# Side-chain variation in a minibinder directed at a Strongyloidea 8.9 kDa family protein

The target is a member of the 8.9 kDa family from Strongyloidea.

Target sequence: MQRVVVLFALVALICAQNNRLPCGFTCTRTAEFRVSIDGRMTTATCTANNANPAERCPGCCQARALAAGLTANRAGGFPSNNGVDCVCCINNPC

Starting binder: DDEDEEELKRRFPPEALRALLGLIPAMEFGVGPDNLKKLVRQMLEPAFPGRSPEEIDEMAEFIVEIARRLGDRKFARMVERILKK

The predicted pose of the binder on its target:
């Protein structure tokens, strides 16, 4: 029992570290973040090559901020001029 | 140009000015002026918590207008000059 609780705490710490963002205000076209889906860590990416990039990019970039332990209002997401990626901008105050 | 640089230095603390350099990639990646304004508003709101939304909007428009006139390289150089002082 004690070891199982410690293992859950260690997994939570590892997941938080896997989503660290650069300090300050930064923008990228290659946004990735790690999320747990059904107990498996999955790498999510923010792409805009679908029917509604203007809706997808904000939500995906907000999820990236949330995965890093920030609030959603620290993220902006926009379609890139390359037609396939989202531009994710996040203000991480550290 | 000199007038814009002085106004930026006067109105904005160094941490807000440093964050403005993060706009350069967004401009390169094709984020347009309306979306840049939204981004700047999000950046400014936590830096100026006592300011009204209308004032934050005016500050964001001021920054976006300077960036639009100068382009990304000249805008970055202007901000970097202010921060060196």
């Amino acid at each position: 029992m004690q070891r199982v609780v410690v293992l859950f705490a260690l997994v939570a710490l590892i997941c938080a570290q896997n989503n660290r963002l650069p300090c300050g205000f930064t923008c990228t076209r290659t946004a990735e973040f790690r999320v747990s889906i059904d107990g498996r860590m999955t790498t999510a990416t923010c792409t805009a090559n679908n029917a509604n990039p203007a809706e997808r990019c904000p939500g995906c970039c907000q999820a990236r901020a949330l995965a890093a332990g920030l609030t959603a209002n620290r993220a902006g997401g926009f379609p890139s001029n390359n037609g396939v990626d989202c531009v994710c901008c996040i203000n991480n105050p550290c | 140009d000199d007038e814009d640089e002085e106004e930026l230095k006067r109105r904005f603390p160094p941490e807000a000015l440093r964050a403005l350099l993060g706009l350069i990639p967004a401009m390169e990646f094709g984020v347009g002026p309306d979306n840049l304004k939204k981004l700047v508003r999000q950046m400014l709101e936590p830096a100026f918590p006592g300011r009204s939304p209308e004032e934050i909007d005016e500050m964001a428009e001021f920054i976006v207008e300077i960036a639009r006139r100068l382009g990304d390289r000249k805008f970055a150089r202007m901000v970097e000059r202010i921060l060196k002082k």

Every structure and binding effect described here is predicted by computation, not measured.

1. The first mutant combines p.Gln42Leu and p.Met43Leu, and it outperforms the starting binder in silico. Both positions lie in helix 3. Gln42 offers a hydrogen bond to the backbone of target Ala75, whereas Leu42 rests against target Phe25, Arg74, Ala75 and Asn91 and hydrogen-bonds to Asn91 through its backbone. Leu43 settles against Phe25, which methionine only grazes, and binder Lys38 gains contact with target Phe78. Better burial of nonpolar surface is a plausible cause, though the swaps cannot be credited separately. This mutant becomes the parent sequence.

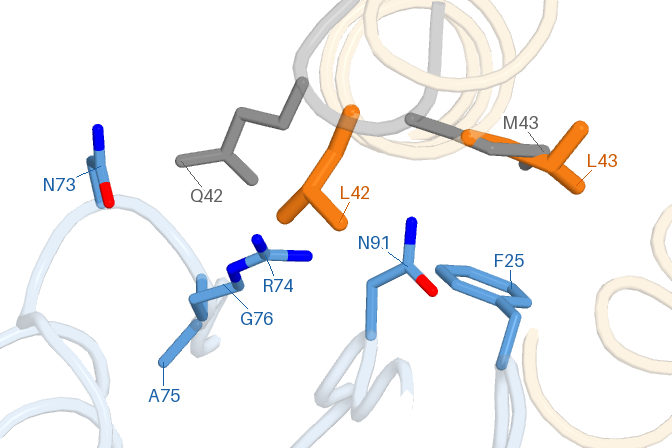
The p.Gln42Leu and p.Met43Leu swaps near target Phe25, Arg74, Ala75 and Asn91, with old side chains gray, new ones orange and target residues blue. Each close-up shows one of several predicted models, with close polar atoms joined by dashes; the description keeps to bonds found in a majority of the models.

2. Pairing p.Leu23Phe with p.Pro46Asn is predicted to be strongly deleterious. In the parent sequence, Leu23 of helix 2 lies against target Phe25, and Pro46 of helix 3 just brushes target Asn91. The mutant cannot be placed reliably on the target, so its contacts are unknown. The larger ring at position 23 may crowd Phe25.

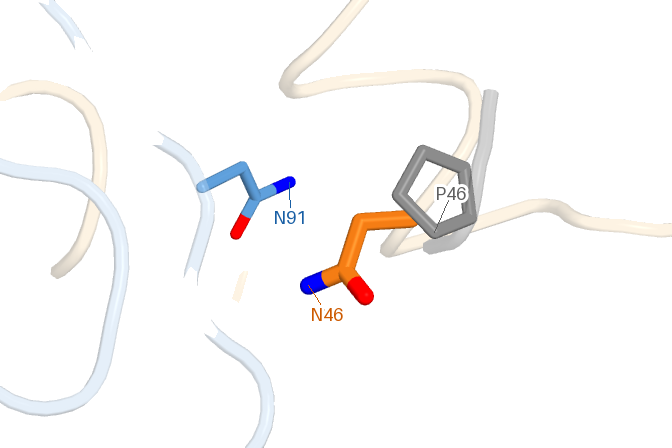
The p.Pro46Asn swap beside target Asn91, overlaid on the parent's pose.

3. With p.Pro25Ala and p.Leu42Asp, the binder underperforms severely in silico. Its position on the target becomes uncertain. Binder Pro25, in helix 2, makes only marginal contact with target Cys27, so suspicion falls mainly on position 42. Aspartate would put a charge, which is costly to strip of water, where leucine covers target Phe25 and Ala75.

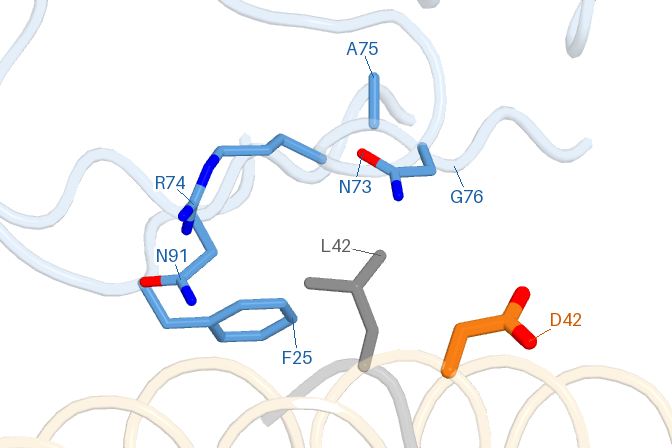
The p.Leu42Asp swap with target Phe25, Arg74, Ala75 and Asn91.

4. The swaps p.Phe29Asp and p.Leu39Met are together predicted to be highly deleterious. Binder Phe29, in helix 2, lies across target Thr28, Arg29 and Val87. Aspartate gives up Thr28 but forms a salt bridge with Arg29 and a hydrogen bond to target Ser80. In helix 3, Met39 keeps target Cys89 and reaches Gly76, but loses leucine's contacts with Phe25 and Phe78. Binder Val31 also leaves target Val87. The new polar bonds apparently cannot repay the lost hydrophobic contact.

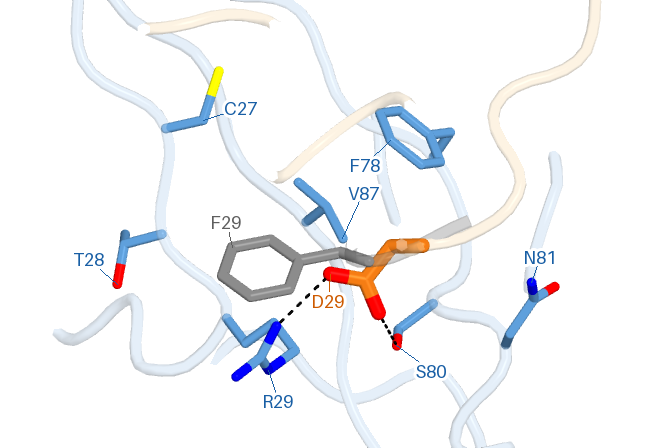
The p.Phe29Asp swap among target Thr28, Arg29, Ser80, Asn81 and Val87.

5. The combination of p.Pro25Glu and p.Leu39Val is predicted to be roughly neutral. Binder Glu25 adds a hydrogen bond to the backbone of target Cys27. The shorter Val39 retains target Phe25 and Phe78 but no longer reaches Cys89. Nearby, binder Phe29 gains Cys27, while Leu23 and Ala26 lose their contacts. Gains and losses may cancel, and the parent sequence is kept.

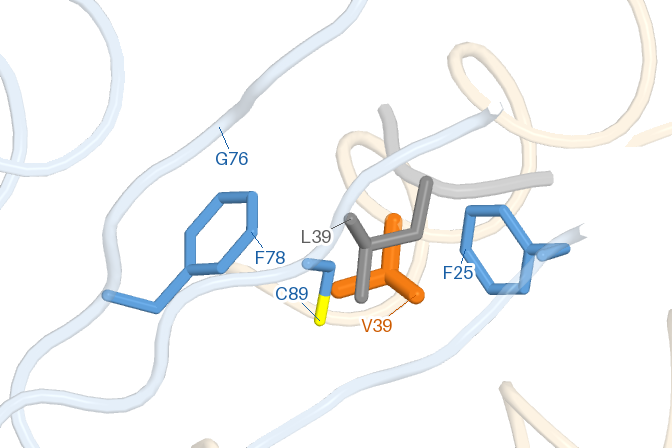
The p.Leu39Val swap with target Phe25, Phe78 and Cys89.

6. A mutant carrying p.Ala26Asn and p.Asn35Thr underperforms the parent sequence by a wide margin in silico. No dependable arrangement of the complex emerges. Ala26 in helix 2 normally meets target Cys27, and Asn35 in helix 3 meets target Phe78. A larger polar group may not fit alanine's place, and threonine's branching may disturb helix 3.

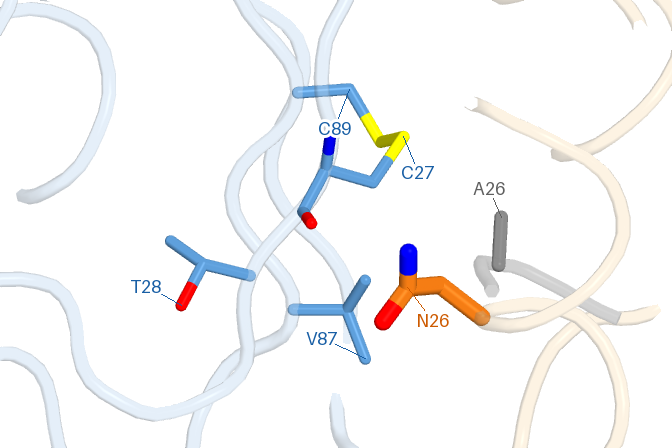
The p.Ala26Asn swap near target Cys27, Thr28 and Val87, superimposed on the parent's pose.

7. Introducing p.Leu39Tyr with p.Leu43Pro is predicted to be severely deleterious. Both leucines contact target Phe25 in the parent sequence, and the mutant has no well-defined docking position. Tyrosine may be too large for the space among target Phe25, Phe78 and Cys89, while proline, lacking an amide hydrogen, could distort helix 3.

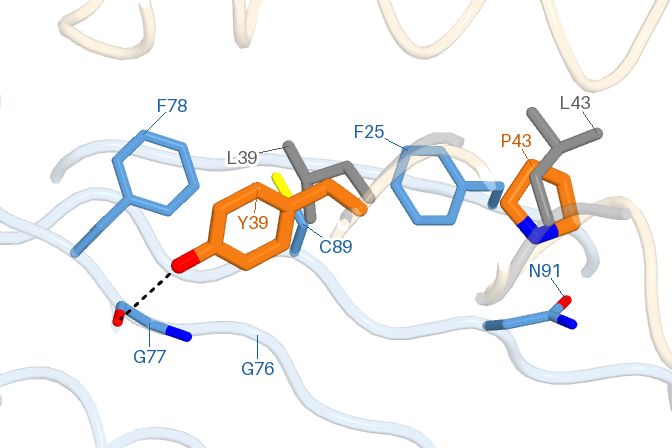
The p.Leu39Tyr and p.Leu43Pro swaps near target Phe25, Phe78 and Cys89.

8. The p.Lys38Glu and p.Leu42Gly mutant greatly underperforms in silico. Its binding mode is unresolved. Glutamate shortens the chain that lysine lays against target Phe78 and reverses its charge. Glycine removes the side chain covering target Phe25, Arg74 and Ala75, and probably loosens helix 3 as well.

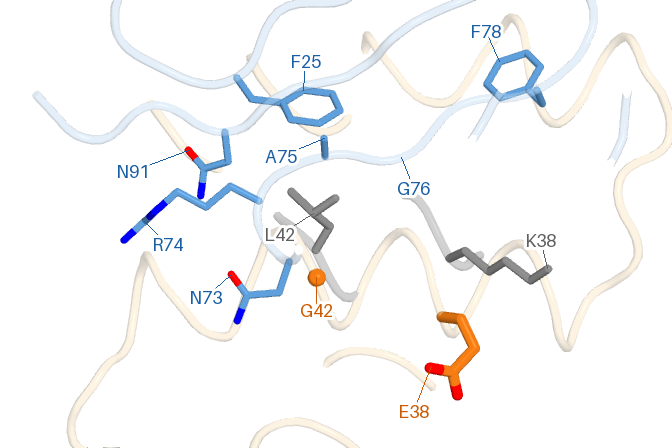
The p.Leu42Gly and p.Lys38Glu swaps with target Phe25, Arg74, Ala75 and Phe78.

9. Together, p.Arg11Gln and p.Phe29Leu are predicted to be deleterious. Position 11, in helix 1, has no persistent target contact with either residue. Binder Leu29 keeps target Thr28, Arg29 and Val87 and adds Cys27. The main-chain bond to target Asn81 passes to binder Gly30, while binder Glu28 loses its bond to Asn81 and Leu23 leaves target Phe25. A flat ring may fill this site better than leucine, although an indirect effect of position 11 remains possible.

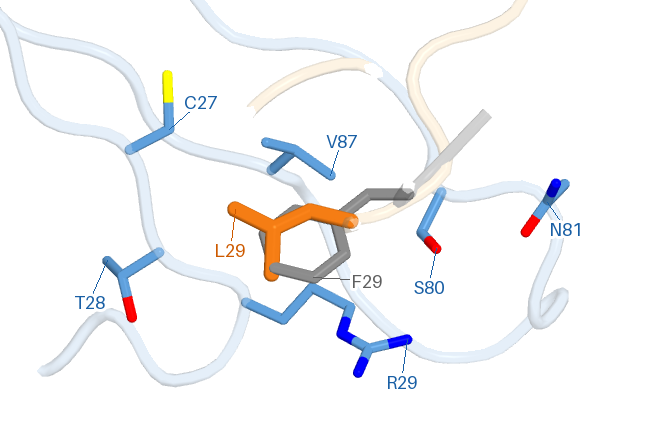
The p.Phe29Leu swap among target Cys27, Thr28, Arg29 and Val87.

10. With p.Phe29Met and p.Leu42Met, the mutant underperforms in silico. Binder Met29 touches the same target residues as Leu29 does and likewise lacks the main-chain bond to Asn81. Met42 holds target Phe25, Arg74 and Ala75 but loses Asn91. Methionine preserves hydrophobicity, yet its flexible chain may be more costly to fix in place.

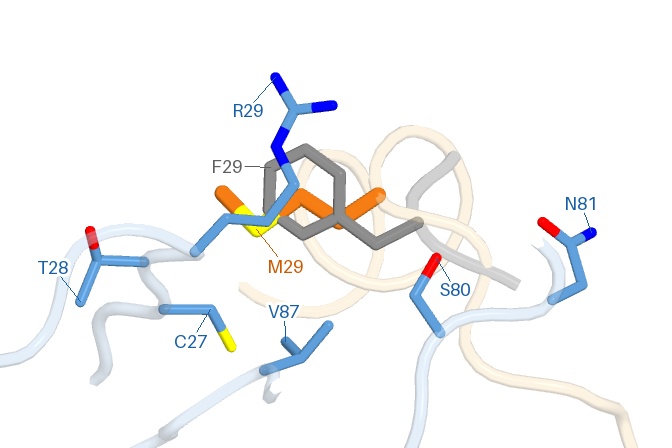
The p.Phe29Met swap with target Cys27, Thr28, Arg29 and Val87.

11. A strongly deleterious effect is predicted for p.Gly22Phe plus p.Val31Glu. The model finds no trustworthy placement for this binder. Gly22 in helix 2 skims target Phe25 and Cys27, perhaps leaving little room for a ring. Val31, in the loop after that helix, sits against target Phe78 and Val87, a nonpolar setting ill suited to a carboxylate.

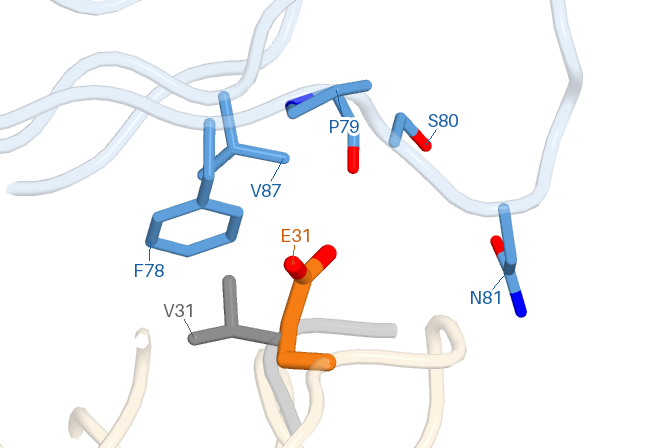
The p.Val31Glu swap beside target Phe78 and Val87.

12. The mutant bearing p.Gly30Tyr and p.Leu39Asp underperforms drastically in silico. Its contacts cannot be assigned with confidence. Gly30 lies in the loop at the edge of target Asn81 and may permit a turn that tyrosine resists. Asp39 would bring a charge into leucine's hydrophobic site among target Phe25, Phe78 and Cys89.

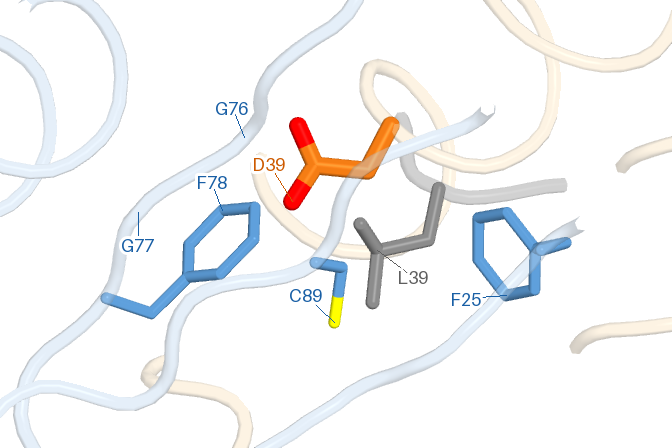
The p.Leu39Asp swap near target Phe25, Phe78 and Cys89, laid onto the parent's pose.

13. Combining p.Leu23Met with p.Leu42Met is predicted to be deleterious. Met23 only grazes target Phe25, and Met42 keeps Phe25 and Ala75 while losing Arg74 and Asn91. Binder Lys38 also withdraws from target Phe78. Both mutants containing Met42 fall behind, which suggests that leucine's shape matters, although each carries a second swap.

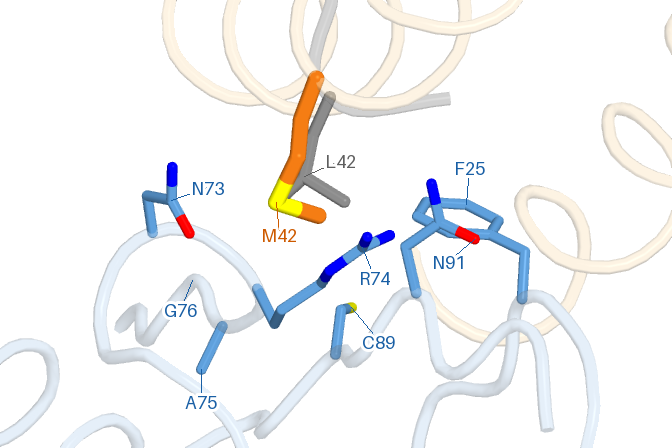
The p.Leu42Met swap with target Phe25, Arg74, Ala75 and Asn91.

14. In silico, p.Gly22Ser with p.Leu42Ala underperforms the parent sequence by far. The complex is too uncertain to inspect. Alanine favors helices but probably cannot span leucine's site between target Phe25 and Arg74. Serine adds a hydroxyl close to target Phe25 and Cys27, where it may lack a partner.

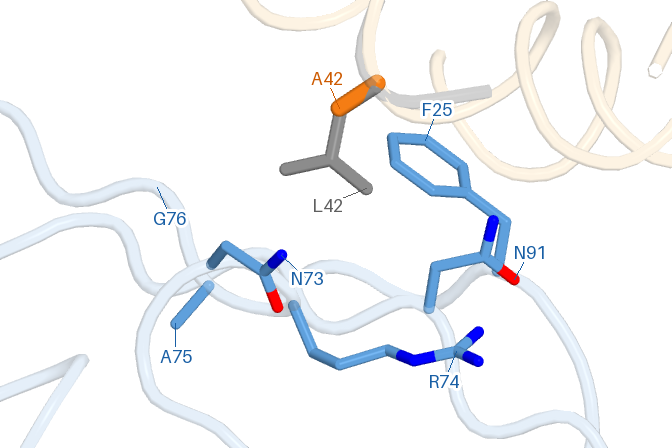
The p.Leu42Ala swap near target Phe25, Arg74 and Ala75, shown on the parent's pose.

15. The pair p.Gly22Leu and p.Phe29Arg is predicted to be very deleterious. No convincing bound geometry is obtained. Arginine at binder position 29 would replace the ring covering target Val87 with a positive charge next to target Arg29, inviting repulsion. Leucine at position 22 may also obstruct the approach of helix 2.

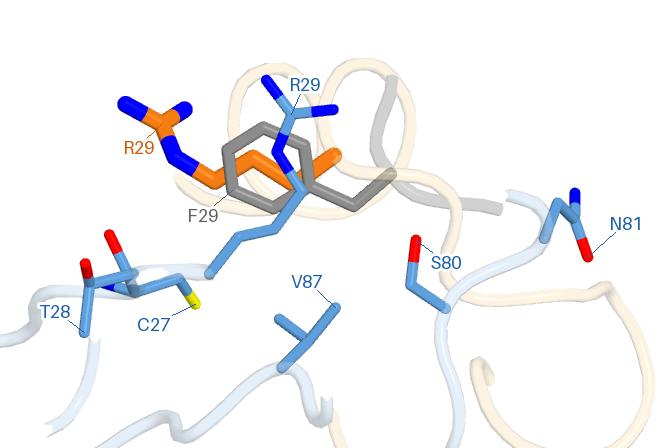
The p.Phe29Arg swap among target Thr28, Arg29 and Val87.

16. The mutant with p.Leu23Val and p.Pro46Gln outperforms the parent sequence in silico. Val23 preserves the contact with target Phe25. Where proline only brushes target Asn91, Gln46 lies against it and hydrogen-bonds to Asn91, Arg74 and the backbone of Asn73. Binder Leu42 relinquishes Asn91, and Glu28 loses its bond to target Asn81. Glutamine's long reach and its amide, both donor and acceptor, plausibly explain the gain, though valine may contribute. Both swaps are retained.

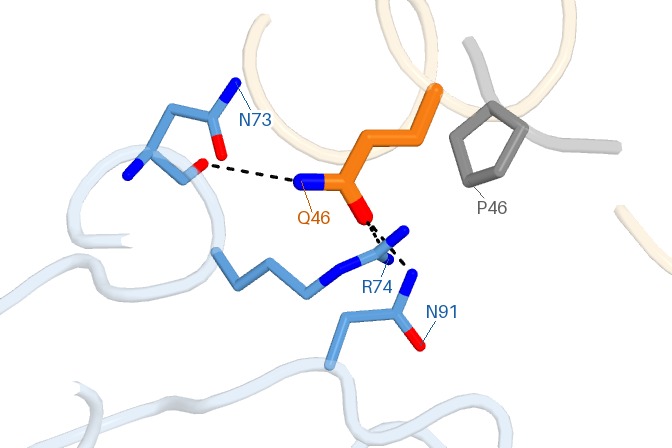
The p.Pro46Gln swap with target Asn73, Arg74 and Asn91.

The best design overall carries p.Leu23Val, p.Gln42Leu, p.Met43Leu and p.Pro46Gln. It far outperforms the starting binder in silico, and its interface is predicted with confidence.

Final binder: DDEDEEELKRRFPPEALRALLGVIPAMEFGVGPDNLKKLVRLLLEQAFPGRSPEEIDEMAEFIVEIARRLGDRKFARMVERILKK

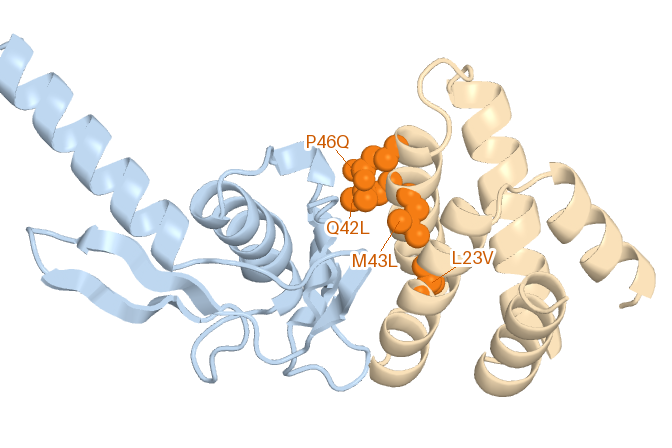
The final complex, with the target pale blue, the binder pale orange and side chains that differ from the start as orange spheres.

The predictions favor a hydrophobic center with polar bonds at its edges. Binder Val23, Leu39 and Leu43 cover target Phe25, while Val31, Asn35, Lys38 and Leu39 surround target Phe78. Position 39 suits a branched aliphatic residue, with valine apparently tolerated, and position 42 suits leucine against target Arg74 and Ala75. Phenylalanine is preferred at position 29, over target Cys27, Thr28, Arg29 and Val87. At the edges, the backbones of binder Phe29 and Gly30 bond to target Ser80 and Asn81, and Gln46 supplies an amide for target Asn73, Arg74 and Asn91.

The predictions disfavor charges at binder positions 29, 31, 39 and 42, small residues at 42, methionine in place of the interface leucines or phenylalanine, bulky rings at 23 or 39, proline at 43, and replacement of Gly22, Ala26 or Gly30. Because every mutant carries two swaps, these single-position preferences remain inferences.